# Side-chain changes in a nanobody against KhpA

The target, RNA-binding protein KhpA from Actinomycetota (possibly one domain of it): MSEAPPGTLDDDREGAPEDDDLDDDLGNRIPGAAATAVLEYLVKALVDDPDAVELDVDEDRRGLRMQVRVGPGDMGRVIGRRGRLANAIRTVVRAAAVDDGVAVDVDFVD

The starting nanobody: EVQLVESGGGVVQPGGSLRLSCVASRIDDSLELMAWYRQTPGNQRDWLATIVSGGAAAYADSVKGRFTVSRDNAKNTVYLQMNSLRPEDTALYYCRDFVSPYWGQGTLVTVSS

This is the structural model for those sequences.
Amino acid sequence: MSEAPPGTLDDDREGAPEDDDLDDDLGNRIPGAAATAVLEYLVKALVDDPDAVELDVDEDRRGLRMQVRVGPGDMGRVIGRRGRLANAIRTVVRAAAVDDGVAVDVDFVD
Amino acid sequence: EVQLVESGGGVVQPGGSLRLSCVASRIDDSLELMAWYRQTPGNQRDWLATIVSGGAAAYADSVKGRFTVSRDNAKNTVYLQMNSLRPEDTALYYCRDFVSPYWGQGTLVTVSS
């Protein structure tokens, strides 16, 4: 009497998603939501024109790629002297992303 | 160069509250982005919360809902209100101006029954 170890009745859900990256982490279907919210919130709070802020986020198997655009005259407010504020923002966003279990790369683009 | 002095740490029972203060002086640059970190012995400093000069704040998931960062720009002071404290919150707490390369001495919080 061998043990029957097929216990794979519900190893995957079928029939819903087409994308092959549906392996969920534990209870967080949208990894990076916290990191995205932190990035958007901080940038909008630092600039003179929050409505001009645009955030483009691409997710792949390596993590999130985030591109931030700001209105005219606002890039200096986000980058800071010698880029120090931009680096600080990257550090905070990465810290938020650790809680989400995802790597992030943040670019400030003109 | 900016100097940051943390205070308000102490011993508190689980479930208790403390309010930490961080006073900035010798301000050479704007205090646009300020943060709180903590460190347990033998570990790296962990980010807890960040606040911008306008008052908007972001939190690490581990403290969200229990800790609140605020600031009083007239006093160049940043606060960390810590509620529902747990033994794992025992640490040395630091405030940081992200432009500054230096850390202060920190203030010790001990949560113990």

The target site is helical. It offers hydrophobic side chains, including Val38, Tyr41, Leu42, Leu46, Leu85, Ala88, Ile89 and Val92, along with charged Arg84 and Asp99. Numbering runs sequentially along each chain, not by an antibody scheme.

All structures and outcomes here are computed, and none has been tested experimentally. Each design alters the template, meaning the best binder so far. Changed residues are the binder's, and the residues they touch are the target's.

## Design 1

Threonine goes in place of Val52 in CDR2. The starting template has no reliable placement on KhpA, so its contacts are unknown. The variant binds better: agree or disagree?

Prediction: Disagree; it binds worse. Its placement is also uncertain, leaving no contacts to explain why.

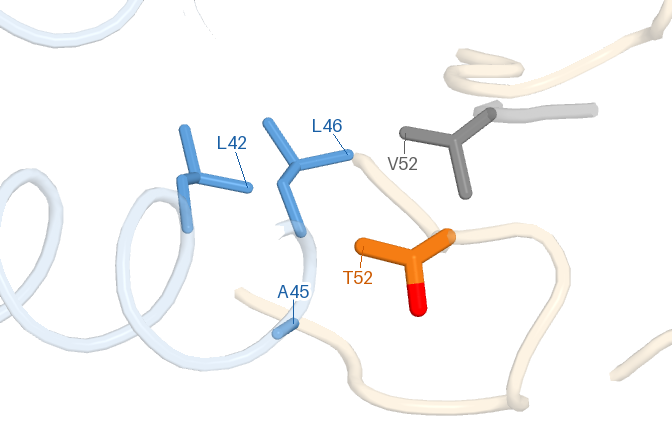
Threonine in place of Val52, with the old side chain gray, the new one orange, and target Leu42, Ala45 and Leu46 blue. In every panel, a dashed line is a polar contact in that particular model; the text counts only contacts that most of the models share.

## Design 2

Would I regret ordering valine in place of Leu33 in CDR1, with threonine in place of Ala58 in CDR2?

Prediction: Probably; binding gets worse. The complex remains ill-defined, and neither change can be singled out.

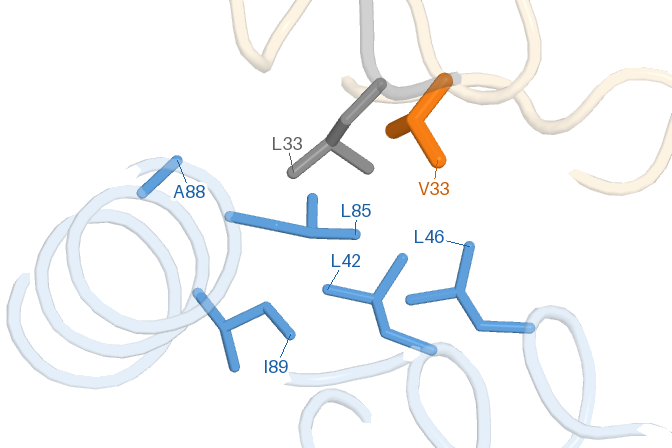
Valine in place of Leu33, with target Leu42, Leu46, Leu85, Ala88 and Ile89.

## Design 3

What verdict describes the effect of tryptophan in place of Leu33, with isoleucine in place of Phe98 in CDR3?

Prediction: Decline. No trustworthy interface emerges to suggest a cause.

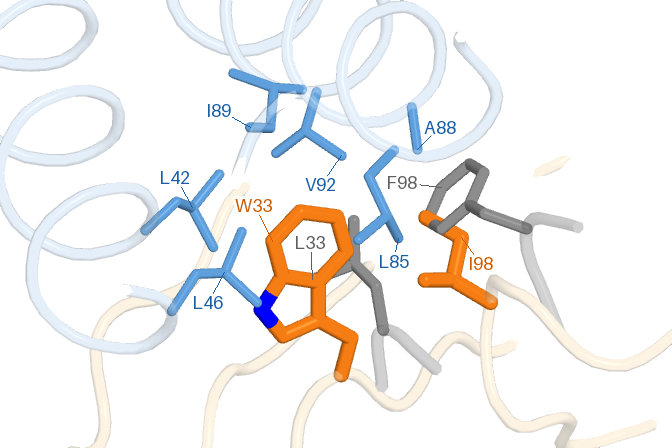
Tryptophan in place of Leu33 and isoleucine in place of Phe98, with target Leu85, Ala88, Ile89 and Val92.

## Design 4

Is binding worse with phenylalanine in place of Ala56 and tyrosine in place of Ala57, both in CDR2?

Prediction: Yes, worse. The added aromatic surface leaves the binder's position unresolved.

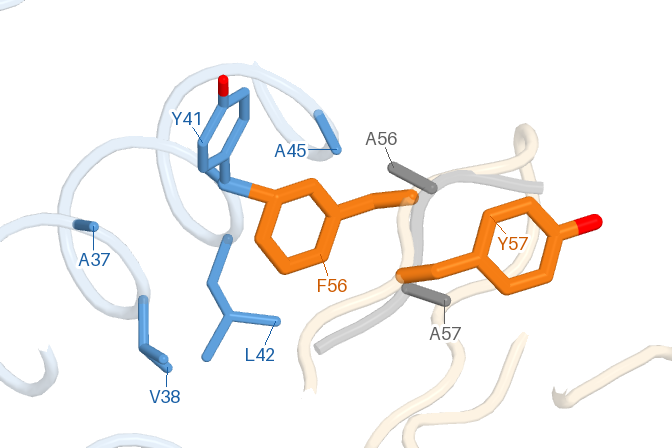
Phenylalanine in place of Ala56 and tyrosine in place of Ala57, with target Val38, Tyr41 and Ala45.

## Design 5

How does the binder fare with valine in place of Phe98, whose contacts are unknown?

Prediction: It fares far better and becomes the template. The complex is now well defined, with Val98 against Ala88, Thr91 and Val92. A compact, branched side chain probably fits this helix face better than a ring. The similar isoleucine came only alongside Trp33, so its own effect is unknown.

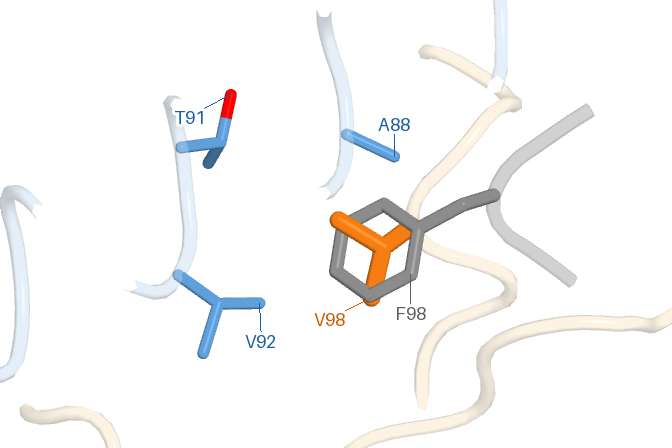
Valine in place of Phe98, with target Ala88, Thr91 and Val92.

## Design 6

Val99 in CDR3 rests against Arg84. Leucine in its place improves binding: agree or disagree?

Prediction: Disagree; it binds worse. Leu99 touches Arg84, Leu85 and Ala88, and its backbone hydrogen-bonds to Arg84. These added contacts do not explain the decline.

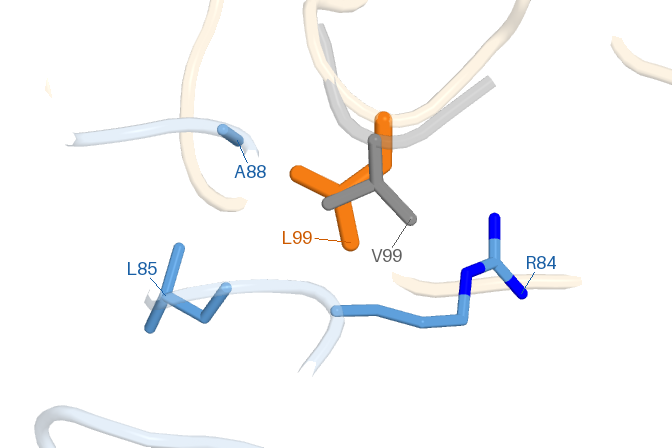
Leucine in place of Val99, with target Arg84, Leu85 and Ala88.

## Design 7

Would I regret methionine in place of Leu33, which nestles against Leu85, Ala88 and Ile89?

Prediction: Probably; binding weakens. Met33 keeps those partners, but binder Glu32 loses contact with Leu46. Branched leucine may fit this hydrophobic patch better than flexible methionine.

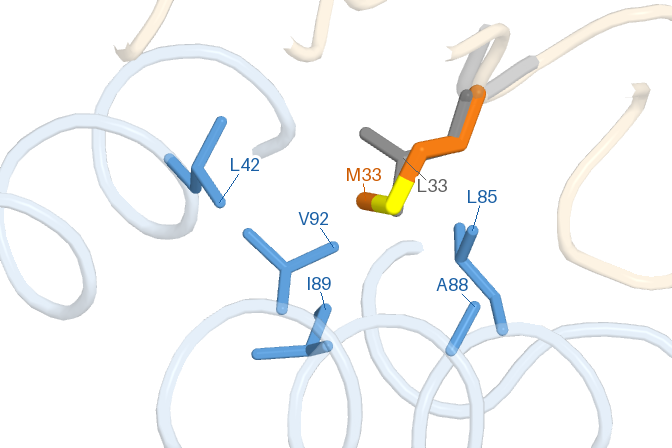
Methionine in place of Leu33, with target Leu85, Ala88 and Ile89.

## Design 8

In CDR2, Gly54 has no steady partner and Ala58 touches Val38. What comes of asparagine in place of Gly54 and valine in place of Ala58?

Prediction: Improvement. Both changes enter the template. Asn54 hydrogen-bonds to the backbone of Ala45, while Val58 reaches Tyr41 as well as Val38. The new bond, the broader hydrophobic contact or both may be responsible.

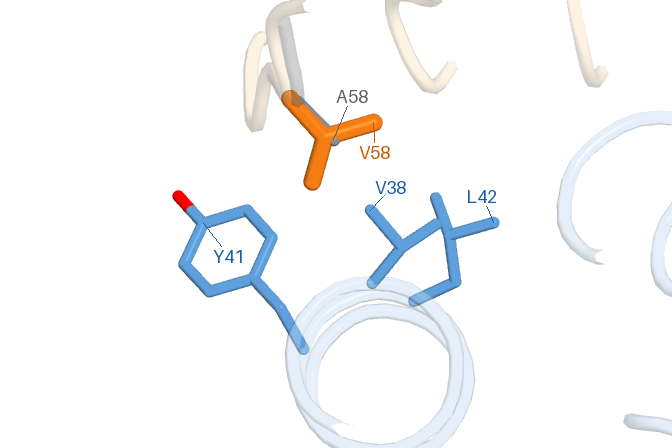
Valine in place of Ala58, with target Val38, Tyr41 and Leu42.

## Design 9

Val52 grazes Leu42, Ala45 and Leu46, and Ala56 lies against Tyr41. Is binding worse with threonine in place of Val52 and valine in place of Ala56?

Prediction: No, it is comparable, and the template stays. Both new residues contact Ala45, and position 56 leaves Tyr41. Binder Asp61 gains packing and a backbone hydrogen bond with Asp99. Gains and losses may cancel.

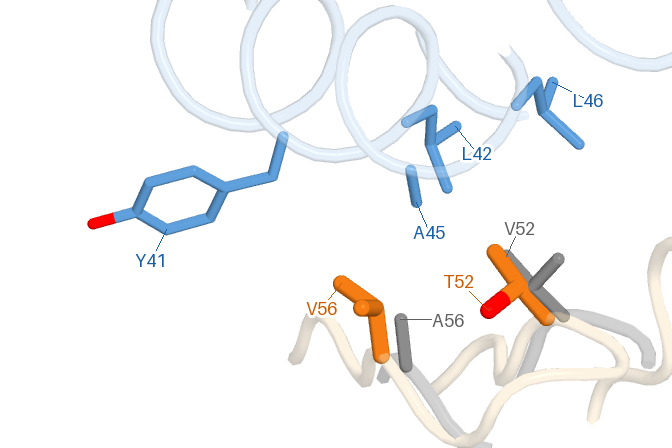
Threonine in place of Val52 and valine in place of Ala56, with target Tyr41, Leu42, Ala45 and Leu46.

## Design 10

Leu33 meets Leu85, Ala88 and Ile89, while Val52 only brushes the target. How does the binder fare with phenylalanine in place of Leu33 and methionine in place of Val52?

Prediction: It fares worse. Phe33 adds Leu42, Met52 presses against Leu42, Ala45 and Leu46, and binder Val99 gains Ala88. The larger pair may crowd the interface, though the contacts alone do not show this.

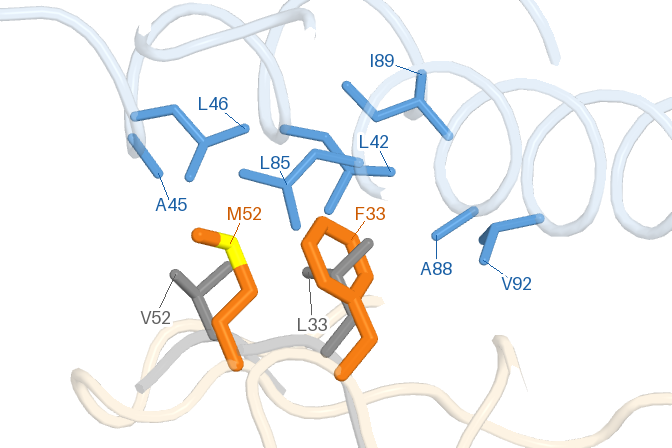
Phenylalanine in place of Leu33 and methionine in place of Val52, with target Leu42, Leu46, Leu85 and Ile89.

## Design 11

Thr50 in CDR2 touches Val92, and Val99 touches Arg84. Valine in place of Thr50 with threonine in place of Val99 makes a better binder: agree or disagree?

Prediction: Disagree; it is about equal, and neither change is kept. Val50 adds Leu42, Thr99 adds Leu85, and the backbone of binder Ala57 hydrogen-bonds to Tyr41. Binder Leu33 loses Ile89, perhaps offsetting those gains.

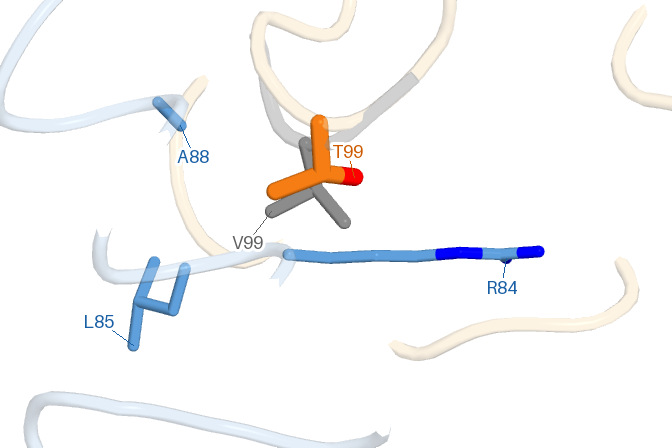
Threonine in place of Val99, with the old binder overlaid on the new pose and target Arg84, Leu85 and Ala88.

## Design 12

Would I regret proline in place of Ala57, which just skims Tyr41?

Prediction: Not really; binding is essentially unchanged, and the template stays. The backbone of Pro57 hydrogen-bonds to Tyr41, apparently for little net benefit.

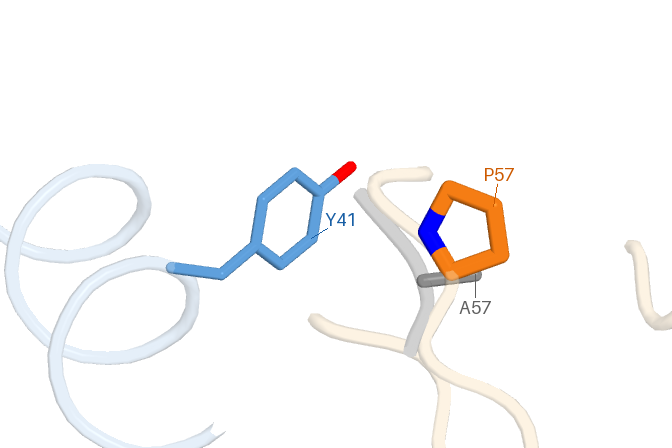
Proline in place of Ala57, with target Tyr41.

## Design 13

Briefly, what follows from proline in place of Leu33, the neighbor of Leu85, Ala88 and Ile89?

Prediction: A steep decline. The binder can no longer be placed reliably. Proline lacks leucine's reach and constrains the backbone, so it may both remove hydrophobic packing and distort CDR1.

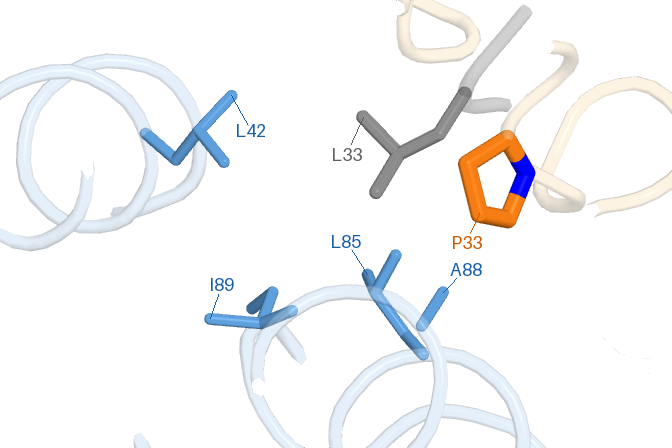
Proline in place of Leu33, with target Leu42, Leu85, Ala88 and Ile89.

## Design 14

Leu31 in CDR1 has no lasting target contact, and Val52 lightly touches Leu42, Ala45 and Leu46. Is binding worse with serine in place of Leu31 and alanine in place of Val52?

Prediction: Yes, far worse. Ser31 also lacks a steady partner, and Ala52 grazes only Leu46. So small a contact loss hardly explains the drop. Leu31 might support the loop's shape, but this design cannot separate the changes.

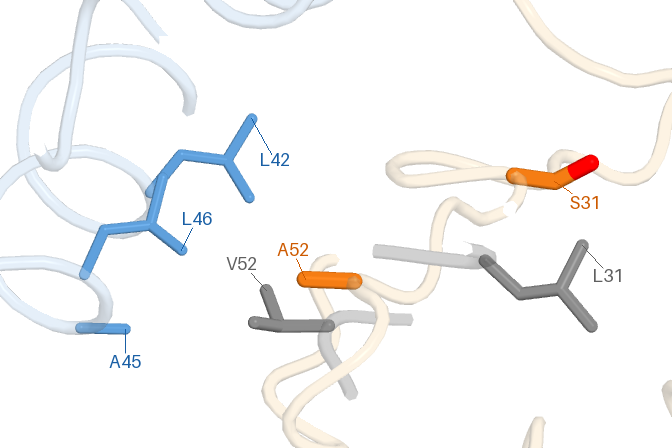
Alanine in place of Val52 and serine in place of Leu31, with target Leu42, Ala45 and Leu46.

## Design 15

Asp29 in CDR1 forms a salt bridge with Arg84, while Pro101 in CDR3 has no consistent partner. How does the binder fare with serine in place of Asp29 and aspartate in place of Pro101?

Prediction: It fares better, and both changes join the template. The salt bridge disappears and neither new residue steadily touches the target, so the contacts leave the gain unexplained.

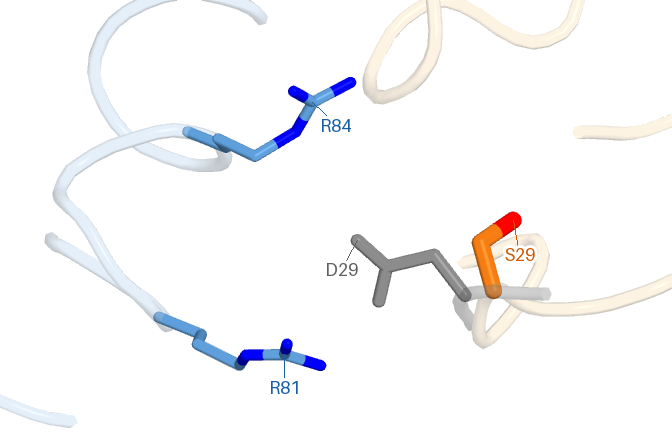
Serine in place of Asp29, with target Arg81 and Arg84.

## Design 16

Val52 brushes Leu42, Ala45 and Leu46, and Ala57 brushes Tyr41. Alanine in place of Val52 with proline in place of Ala57 improves binding: agree or disagree?

Prediction: Disagree; it is about equal, and the template stays. Ala52 skims Ala45 and Leu46, and Pro57 rests on Tyr41. Binder Asp61 gains Asp99, while binder Glu32 loses Leu46 and Leu85. Alanine's being tolerated here points toward Ser31 as the trouble in Design 14, although the surrounding sequence differs.

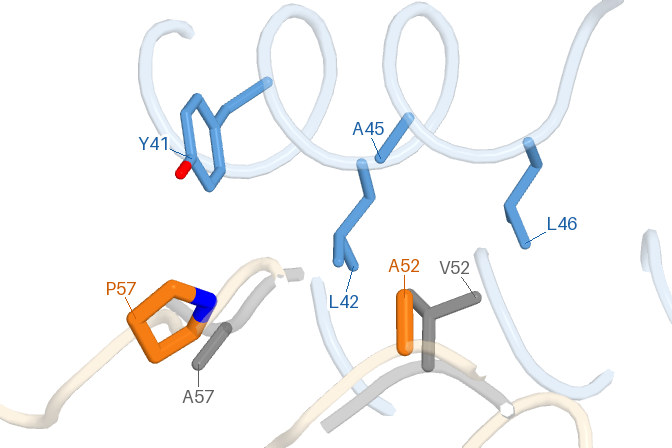
Alanine in place of Val52 and proline in place of Ala57, with target Tyr41, Leu42, Ala45 and Leu46.

## Which design is best overall?

Design 15 has the best predicted binding: EVQLVESGGGVVQPGGSLRLSCVASRIDSSLELMAWYRQTPGNQRDWLATIVSNGAAVYADSVKGRFTVSRDNAKNTVYLQMNSLRPEDTALYYCRDVVSDYWGQGTLVTVSS

It carries Ser29, Asn54, Val58, Val98 and Asp101, and is predicted to bind far better than the start, through a confidently modelled interface.

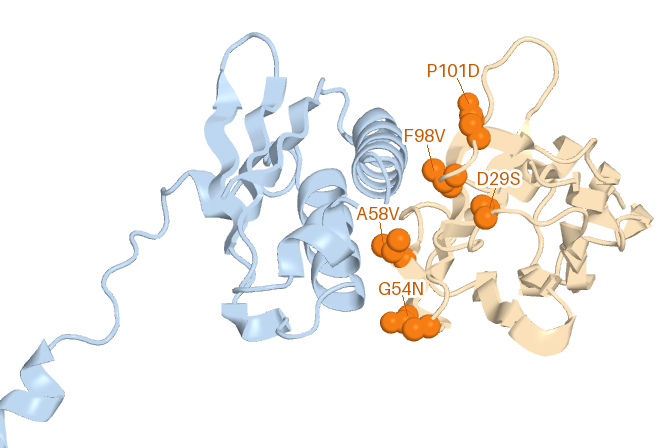
The final complex, with the target pale blue, the binder pale orange, and side chains that differ from the start as orange spheres.

## What does this target want from a binder?

The predictions favor modestly sized hydrophobic side chains against the target's helices. The clearest case is binder Val98, on Ala88, Thr91 and Val92. Binder position 33 favors leucine, on Leu85, Ala88 and Ile89, and every design replacing it fares worse.

In CDR2, the predictions favor Asn54 and Val58 as a pair, supplying a hydrogen bond to the backbone of target Ala45 and packing against Val38 and Tyr41. Binder framework residue Trp47 covers Val92, Ala95 and Ala96. The binder completes the interface with Glu32 on Leu46 and Leu85, Thr50 on Val92, Ala56 on Tyr41, and Val99 on Arg84 and Ala88. Ser29 and Asp101 are favored together, without steady contacts.

The predictions argue against phenylalanine at binder position 98, leucine at 99, methionine or especially proline at 33, and probably serine at 31. Extra contacts alone are a poor guide, since several designs add them with no gain in predicted binding.